# Redesigning a nanobody against a Burkholderiaceae transcriptional regulator

The target was a Burkholderiaceae transcriptional regulator, or possibly one domain of it: MVKFPVSQLDRTFSALVDPTRRAILARLEREPGLSVTEIARPLPIKLPAVMKHLDVLSDAGLISRIKSGRTVSVELVAAPMEEAMAWLSRYQRFWSASLDRLANFVEGEDE

The starting binder was a nanobody (VHH): EVQLVESGGGLVQAGGSLRLSCVASGILVRDAIIAWYRQPPGNERDWVATILGENTRYADSVKGRFTVSRDNAKNTLYLQMNSLEPEDTATYYCWDLERGIWGQGTLVTVSS

This is the structural model for those sequences.
Amino acid sequence: MVKFPVSQLDRTFSALVDPTRRAILARLEREPGLSVTEIARPLPIKLPAVMKHLDVLSDAGLISRIKSGRTVSVELVAAPMEEAMAWLSRYQRFWSASLDRLANFVEGEDE
Amino acid sequence: EVQLVESGGGLVQAGGSLRLSCVASGILVRDAIIAWYRQPPGNERDWVATILGENTRYADSVKGRFTVSRDNAKNTLYLQMNSLEPEDTATYYCWDLERGIWGQGTLVTVSS
């Protein structure tokens, strides 16, 4: 019996479960090239905990860290999100159809 | 859509206290990472404090004097500012970290 390896998709979803990690990714999308210090400053956790979050994101391939002099900047790497999006998209029609029916019902029979 | 509206600013004497409010709409504050920032006259915005769930963190310059709290029923965050100093004079903003949305700000002036 061999171990089952952790898939990239598993690492991606595991990384995205945490609201702090999602907020980090969202901020990096808006503000490319933030330093680790800049990312950590407004977060409600101490720097060692921030570093663990960045390690999880890096292990999932969702960020890369680039040292330039004394500064370590962080870049968003969106490719693993593409696979996660593809997986979720197989279910999109379930809620799109439901939202369309709800929207039609509300618009036609609201009051 | 998502809006953050600060209020409660004003003129206060050094040593005094003031409570700021940040009322959110379009999101639930209980689920958001929201930070207080301040912008002193002629300077950049600087981080003050952040709350997520039960976790709070404060800049060293305000630690022990400022307290962040949340009222989920009113969908409102508060910043209680005690022992105010003239250096606390600034426009105070709340900021949704994930969505990148800022409020309009509320001015706090601390006179000596």

Residues were numbered sequentially along each chain, not by an antibody scheme. The site comprised a helical stretch of the target from P19 to R30, a second helical segment at I39 to R41, and the loop from P42 to K46. All structures and binding effects were computed rather than measured, and may be mistaken.

At the start, the binder's framework residues Y37 and W47 lay against target P42, and its D46 formed a salt bridge with target R41. The binder's CDR2 faced the target loop, while its CDR3 reached target A23, R27, R30 and P42. Each candidate was made from, and compared with, the best design so far, called the template.

## 1. Candidate G100A

The CDR3 substitution G100A left predicted binding essentially unchanged, and the template was kept. Glycine had only grazed target R30, and alanine did the same. A single methyl group was probably too short to make use of this surface.

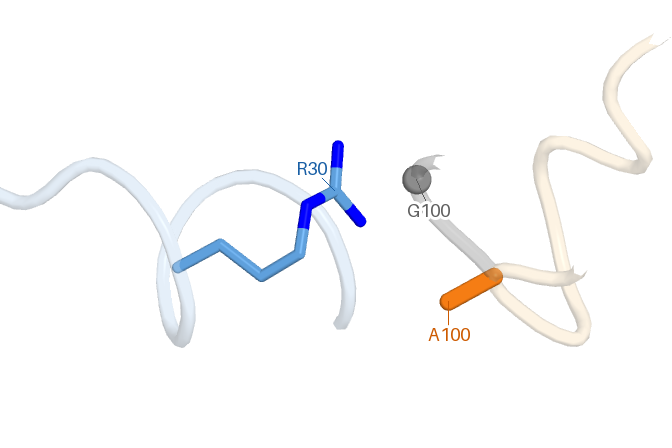
G100A beside target R30, with the old side chain in gray, the new one in orange and target residues in blue. The close-ups each come from a single predicted structure, whose polar contacts are dashed; the text goes by what most predictions agree on, which may be fewer bonds.

## 2. Candidate R57H, E98P, G100D

Combining R57H in CDR2 with E98P and G100D in CDR3 made predicted binding much weaker. In the template, R57 had hydrogen-bonded to the backbone of target A40, R41, L43 and I45, while E98 had touched target A23 and bonded through its backbone to target R30.

The candidate could not be placed reliably on the target, so its contacts were unknown. Histidine lacks arginine's reach and proline constrains a loop, but no single substitution could be blamed. All were discarded.

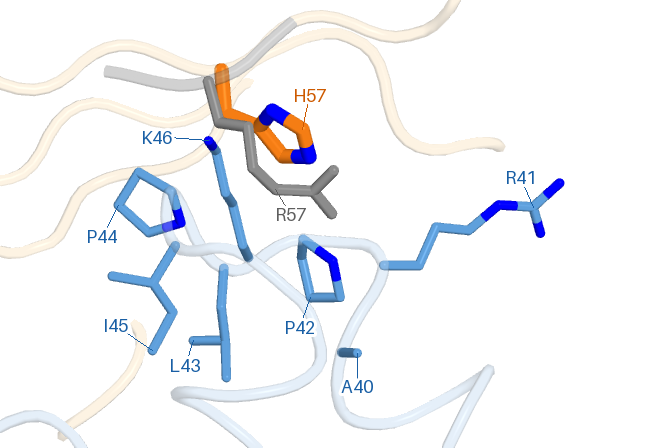
R57H with target residues A40 through K46.

## 3. Candidate I33S

With I33S in CDR1, predicted binding fell sharply, and the substitution was dropped. Isoleucine had made only glancing contact with target P19, T20, A23 and P44, yet the serine version gave no dependable model of the complex. Such light contacts hardly explained the loss. The branched hydrocarbon may have excluded water or supported neighboring binder loops.

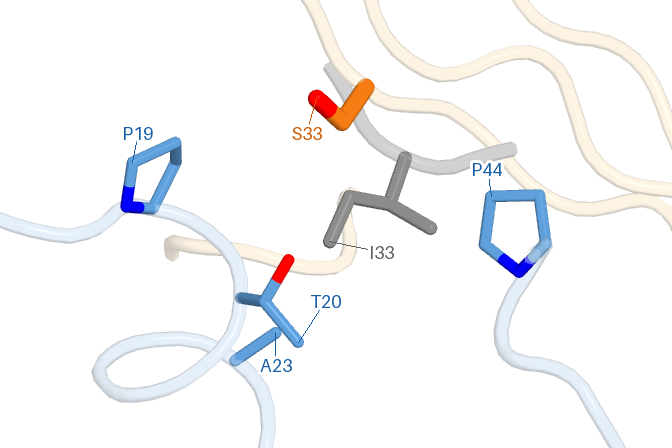
I33S with target P19, T20, A23 and P44.

## 4. Candidate L28D, T56R, G100D

Together, L28D in CDR1, T56R in CDR2 and G100D in CDR3 gave about the same predicted binding, so the template stayed. Binder positions 28 and 56 had no lasting target contact before or after. D100 rested against target R30 and formed a salt bridge with it, but the backbone hydrogen bonds from binder L97 and E98 to that arginine disappeared. One way of holding it may simply have replaced another.

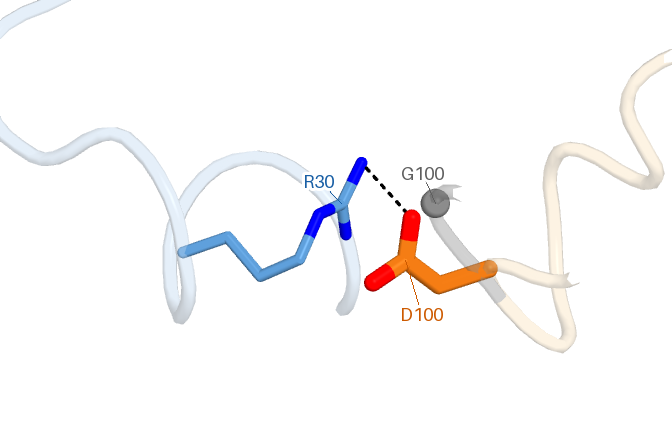
G100D beside target R30.

## 5. Candidate R57L

The CDR2 substitution R57L greatly weakened predicted binding and was rejected. No trustworthy binding arrangement emerged for it. Leucine could offer hydrocarbon surface, but its side chain could not donate arginine's hydrogen bonds to the backbone of target A40, R41, L43 and I45. Because this substitution came alone, it suggested that the loop needed a long, positively charged donor.

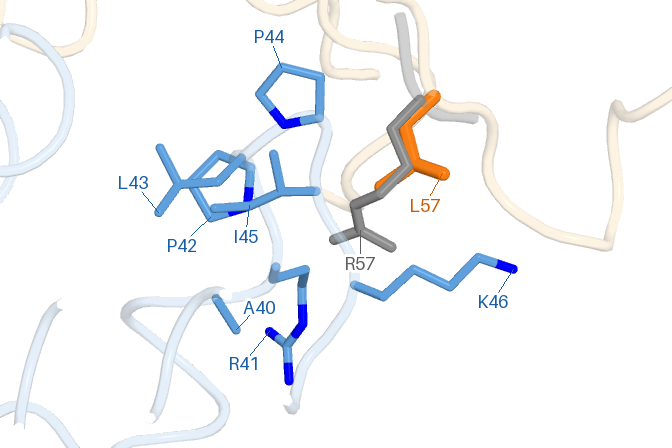
R57L with target residues A40 through K46.

## 6. Candidate G100L

Predicted binding was stronger with G100L in CDR3, and this candidate became the template. Where glycine had scarcely reached target R30, leucine packed against both A26 and R30 of the target. An arginine has a hydrocarbon stem beneath its charged tip, and leucine was apparently long enough to cover it where alanine had not been. Binder I33 also settled against target P19, although several CDR2 contacts with the target loop were lost.

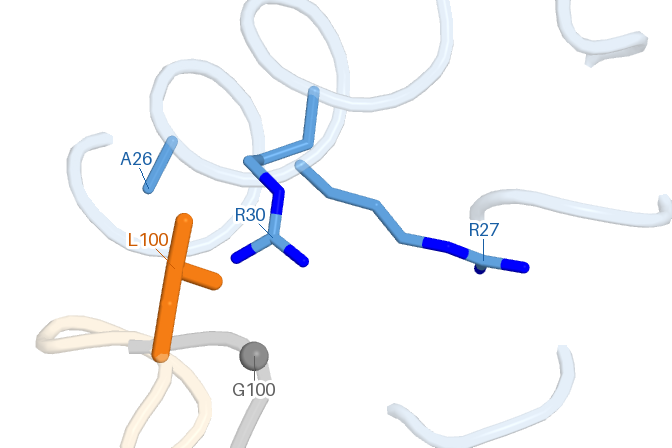
G100L with target A26, R27 and R30.

## 7. Candidate L97Y

Introducing L97Y in CDR3 made predicted binding far weaker, and the template was retained. Leucine had rested on target P42. Tyrosine spread across target A23, R27, P42 and L43 and hydrogen-bonded to the backbone of target I39.

Meanwhile, binder E98 lost its packing and salt bridge with target R22, and binder I33 moved from target P19 to L43. The larger ring may have displaced its neighbors, though the contacts did not clearly account for so large a loss.

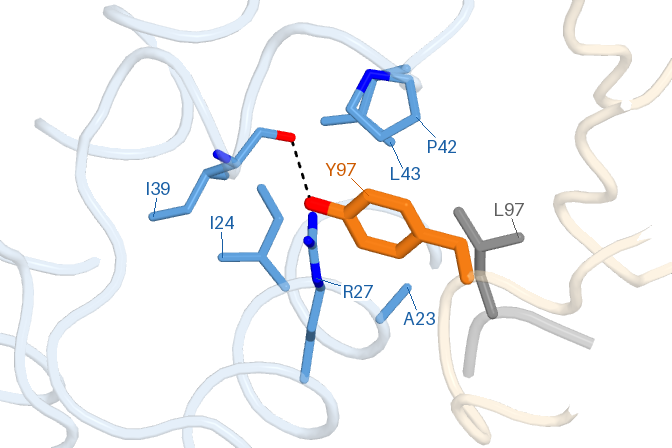
L97Y with target A23, I24, R27, I39, P42 and L43.

## 8. Candidate N55F

N55F in CDR2 weakened predicted binding and was not kept. Both asparagine and phenylalanine merely brushed target P44, and binder L52 gained contact with that proline. The contacts offered no explanation, although a hydrophobic ring left largely in water could have been costly.

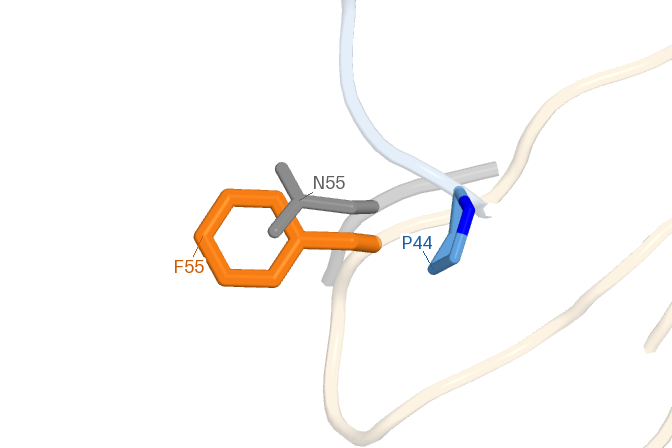
N55F beside target P44.

## 9. Candidate L100K

Predicted binding was much weaker after L100K in CDR3, so leucine remained. Lysine kept the contact with target A26 and formed a salt bridge with target E29, but no longer packed on target R30. Binder I33 and L97 also lost their contacts with target P19 and P42, respectively. A positive charge was plausibly unwelcome near target R27 and R30, despite the new ion pair.

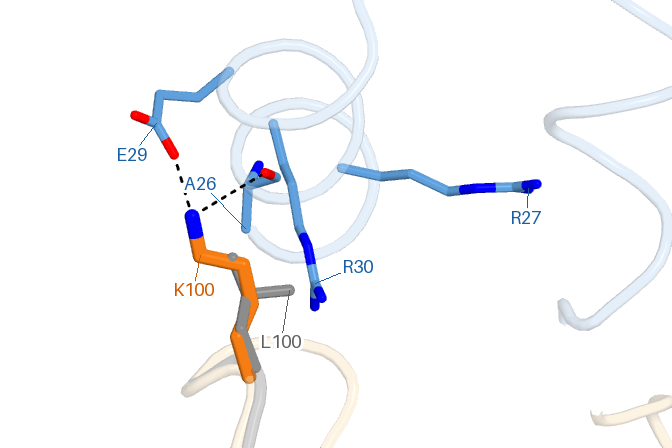
L100K with target A26, R27, E29 and R30.

## 10. Candidate T50S

The CDR2 substitution T50S had little effect on predicted binding and was not adopted. Like threonine, serine hydrogen-bonded to the backbone of target P42 and lay against target P44. The shared hydroxyl seemed to be what mattered, with the methyl group dispensable.

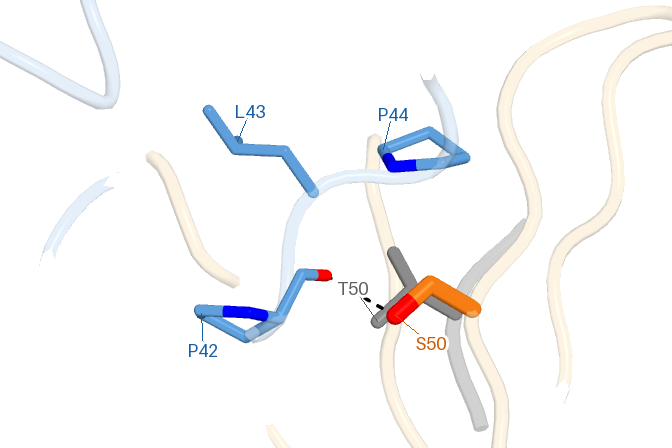
T50S with target P42, L43 and P44.

## 11. Candidate L52F, G53R

Pairing L52F with G53R in CDR2 strengthened predicted binding, and both entered the template. Phenylalanine packed on target P19, as leucine had, while arginine just reached that proline from a position that had lacked steady contact. Binder N55 and R57 gained packing on target P44 and I45, respectively.

Aromatic rings often sit well against proline, which might have helped. Neither substitution was tested alone, however, so the gain belonged to the pair.

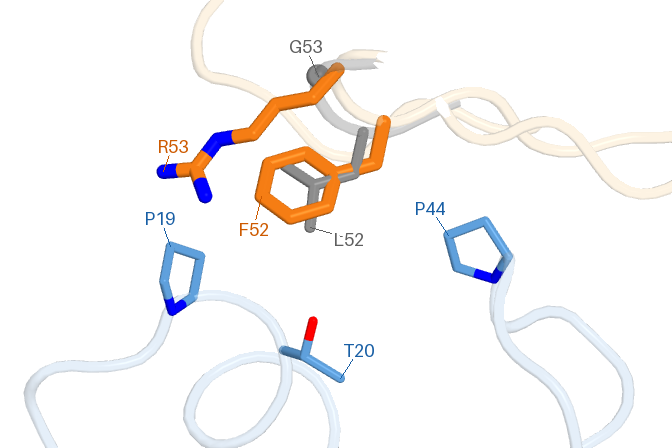
L52F and G53R with target P19, T20 and P44.

## 12. Candidate R57K, L97Y

With R57K in CDR2 and L97Y in CDR3, predicted binding stayed about level, and the template stood. Lysine preserved arginine's hydrogen bonds to the backbone of target A40, R41 and L43, although it lost the packing on target I45. This fitted the idea that the loop required a long, positive donor.

Tyrosine extended leucine's contact with target P42 to A23, I24, R27 and L43, and again bonded to the target I39 backbone. Its earlier large penalty was not apparent, but both the template and the accompanying substitution differed.

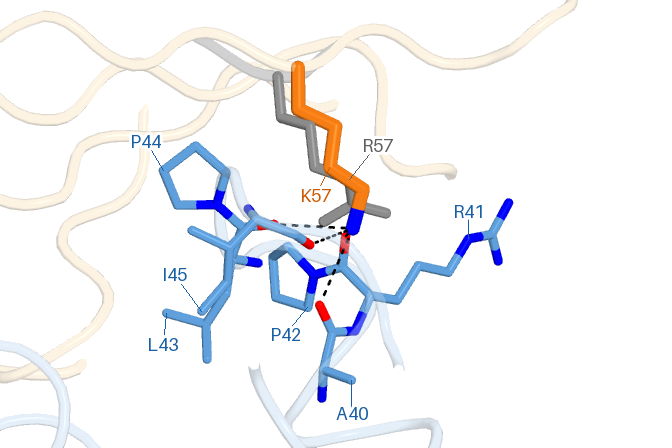
R57K with target residues A40 through I45.

## 13. Candidate T50S

Applied to the newer template, T50S in CDR2 again made no appreciable difference to predicted binding, and threonine was retained. Serine kept the hydrogen bond to the target P42 backbone and the contact with target P44. As before, binder Y37 gained packing on target P42, with no evident benefit.

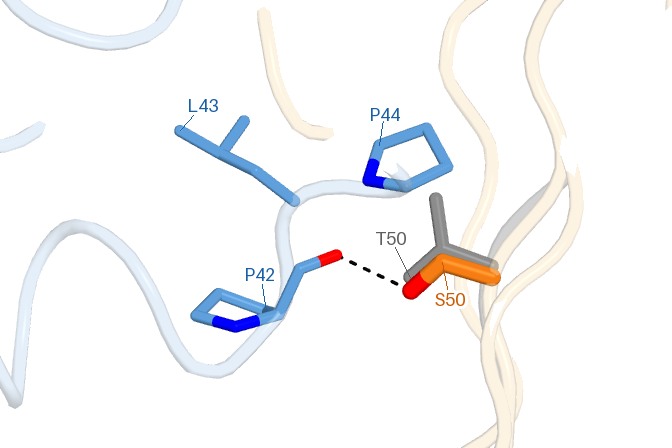
T50S with target P42, L43 and P44.

## 14. Candidate I33T

I33T in CDR1 produced far weaker predicted binding and was discarded. Isoleucine had by now packed on target P19, T20 and P44, whereas threonine reached only P44. Threonine shares isoleucine's branching but is shorter and polar. Taken with I33S, this suggested that the position needed hydrophobic bulk.

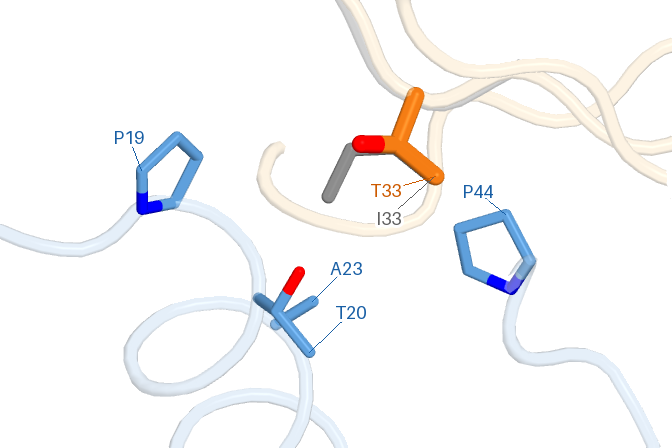
I33T with target P19, T20, A23 and P44.

## 15. Candidate T50S, L97Y, L100D

T50S in CDR2, joined by L97Y and L100D in CDR3, gave stronger predicted binding, and all three passed into the template. Serine maintained threonine's contacts. Tyrosine added target A23, R27 and L43 to leucine's P42 contact and bonded to the target I39 backbone, while its own backbone bonded to target R30. Aspartate gave up leucine's contact with target A26 but formed a salt bridge with target R30.

Elsewhere, binder I33 shifted onto target L43, and binder D46 lost its salt bridge with target R41. Target R30 was now held by both a charge and a backbone hydrogen bond, unlike in candidate 4. This may have helped, but no substitution could be credited individually.

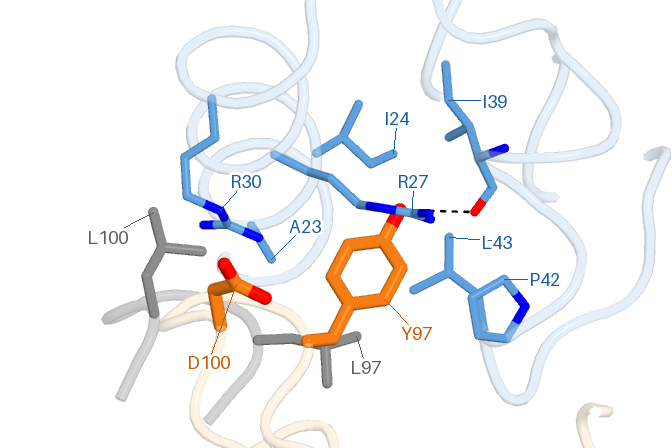
L97Y and L100D with target A23, I24, R27, R30, I39, P42 and L43.

## 16. Candidate T56S, R99N, D100F

Predicted binding became much weaker with T56S in CDR2 plus R99N and D100F in CDR3, and none was kept. Before and after, binder positions 56 and 99 only skimmed target P44 and R30, respectively. Phenylalanine lay against target R30 and E31 but could not form aspartate's salt bridge, and binder Y97 lost its backbone bond to target R30. Losing both polar links was a plausible cause, although the other substitutions might have contributed.

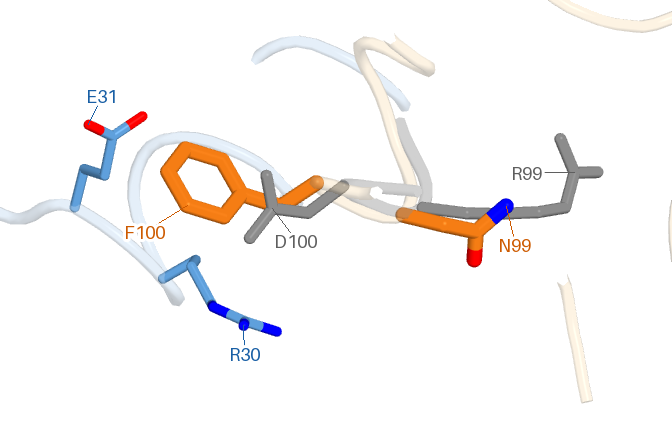
D100F and R99N with target R30 and E31.

## The final design and the target's preferences

The best design was candidate 15: EVQLVESGGGLVQAGGSLRLSCVASGILVRDAIIAWYRQPPGNERDWVASIFRENTRYADSVKGRFTVSRDNAKNTLYLQMNSLEPEDTATYYCWDYERDIWGQGTLVTVSS

It differed from the start by T50S, L52F, G53R, L97Y and G100D. Its predicted binding was far stronger, and its interface was modelled with confidence.

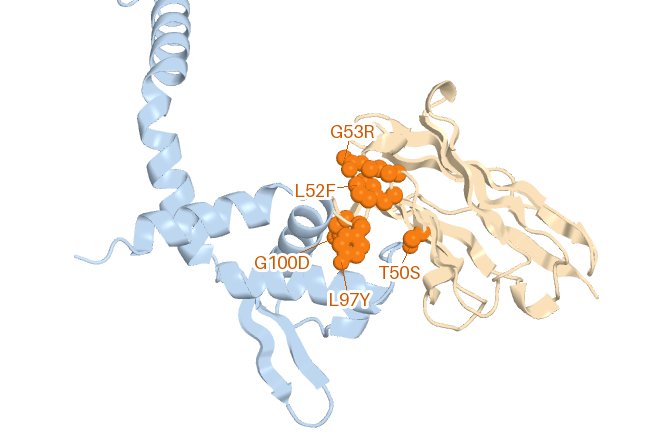
The final complex, with the target in pale blue, the binder in pale orange and side chains that differ from the start as orange spheres.

Along the target loop, the predictions favored a long, positive donor at binder position 57 to bond with the backbone, and a small hydroxyl side chain at position 50. The binder's Y37, W47 and W95, never varied, surrounded target P42. Isoleucine was preferred at binder position 33, and F52, introduced with R53, covered target P19 and P44.

Near target R30, the predictions favored leucine for packing at binder position 100, or aspartate for a salt bridge in the company of S50 and Y97. Tyrosine at position 97 bridged the target's helix and loop, but was favored only in combination. The choices to avoid, on these predictions, were small polar residues at binder position 33, leucine at 57, phenylalanine at 55 and lysine at 100.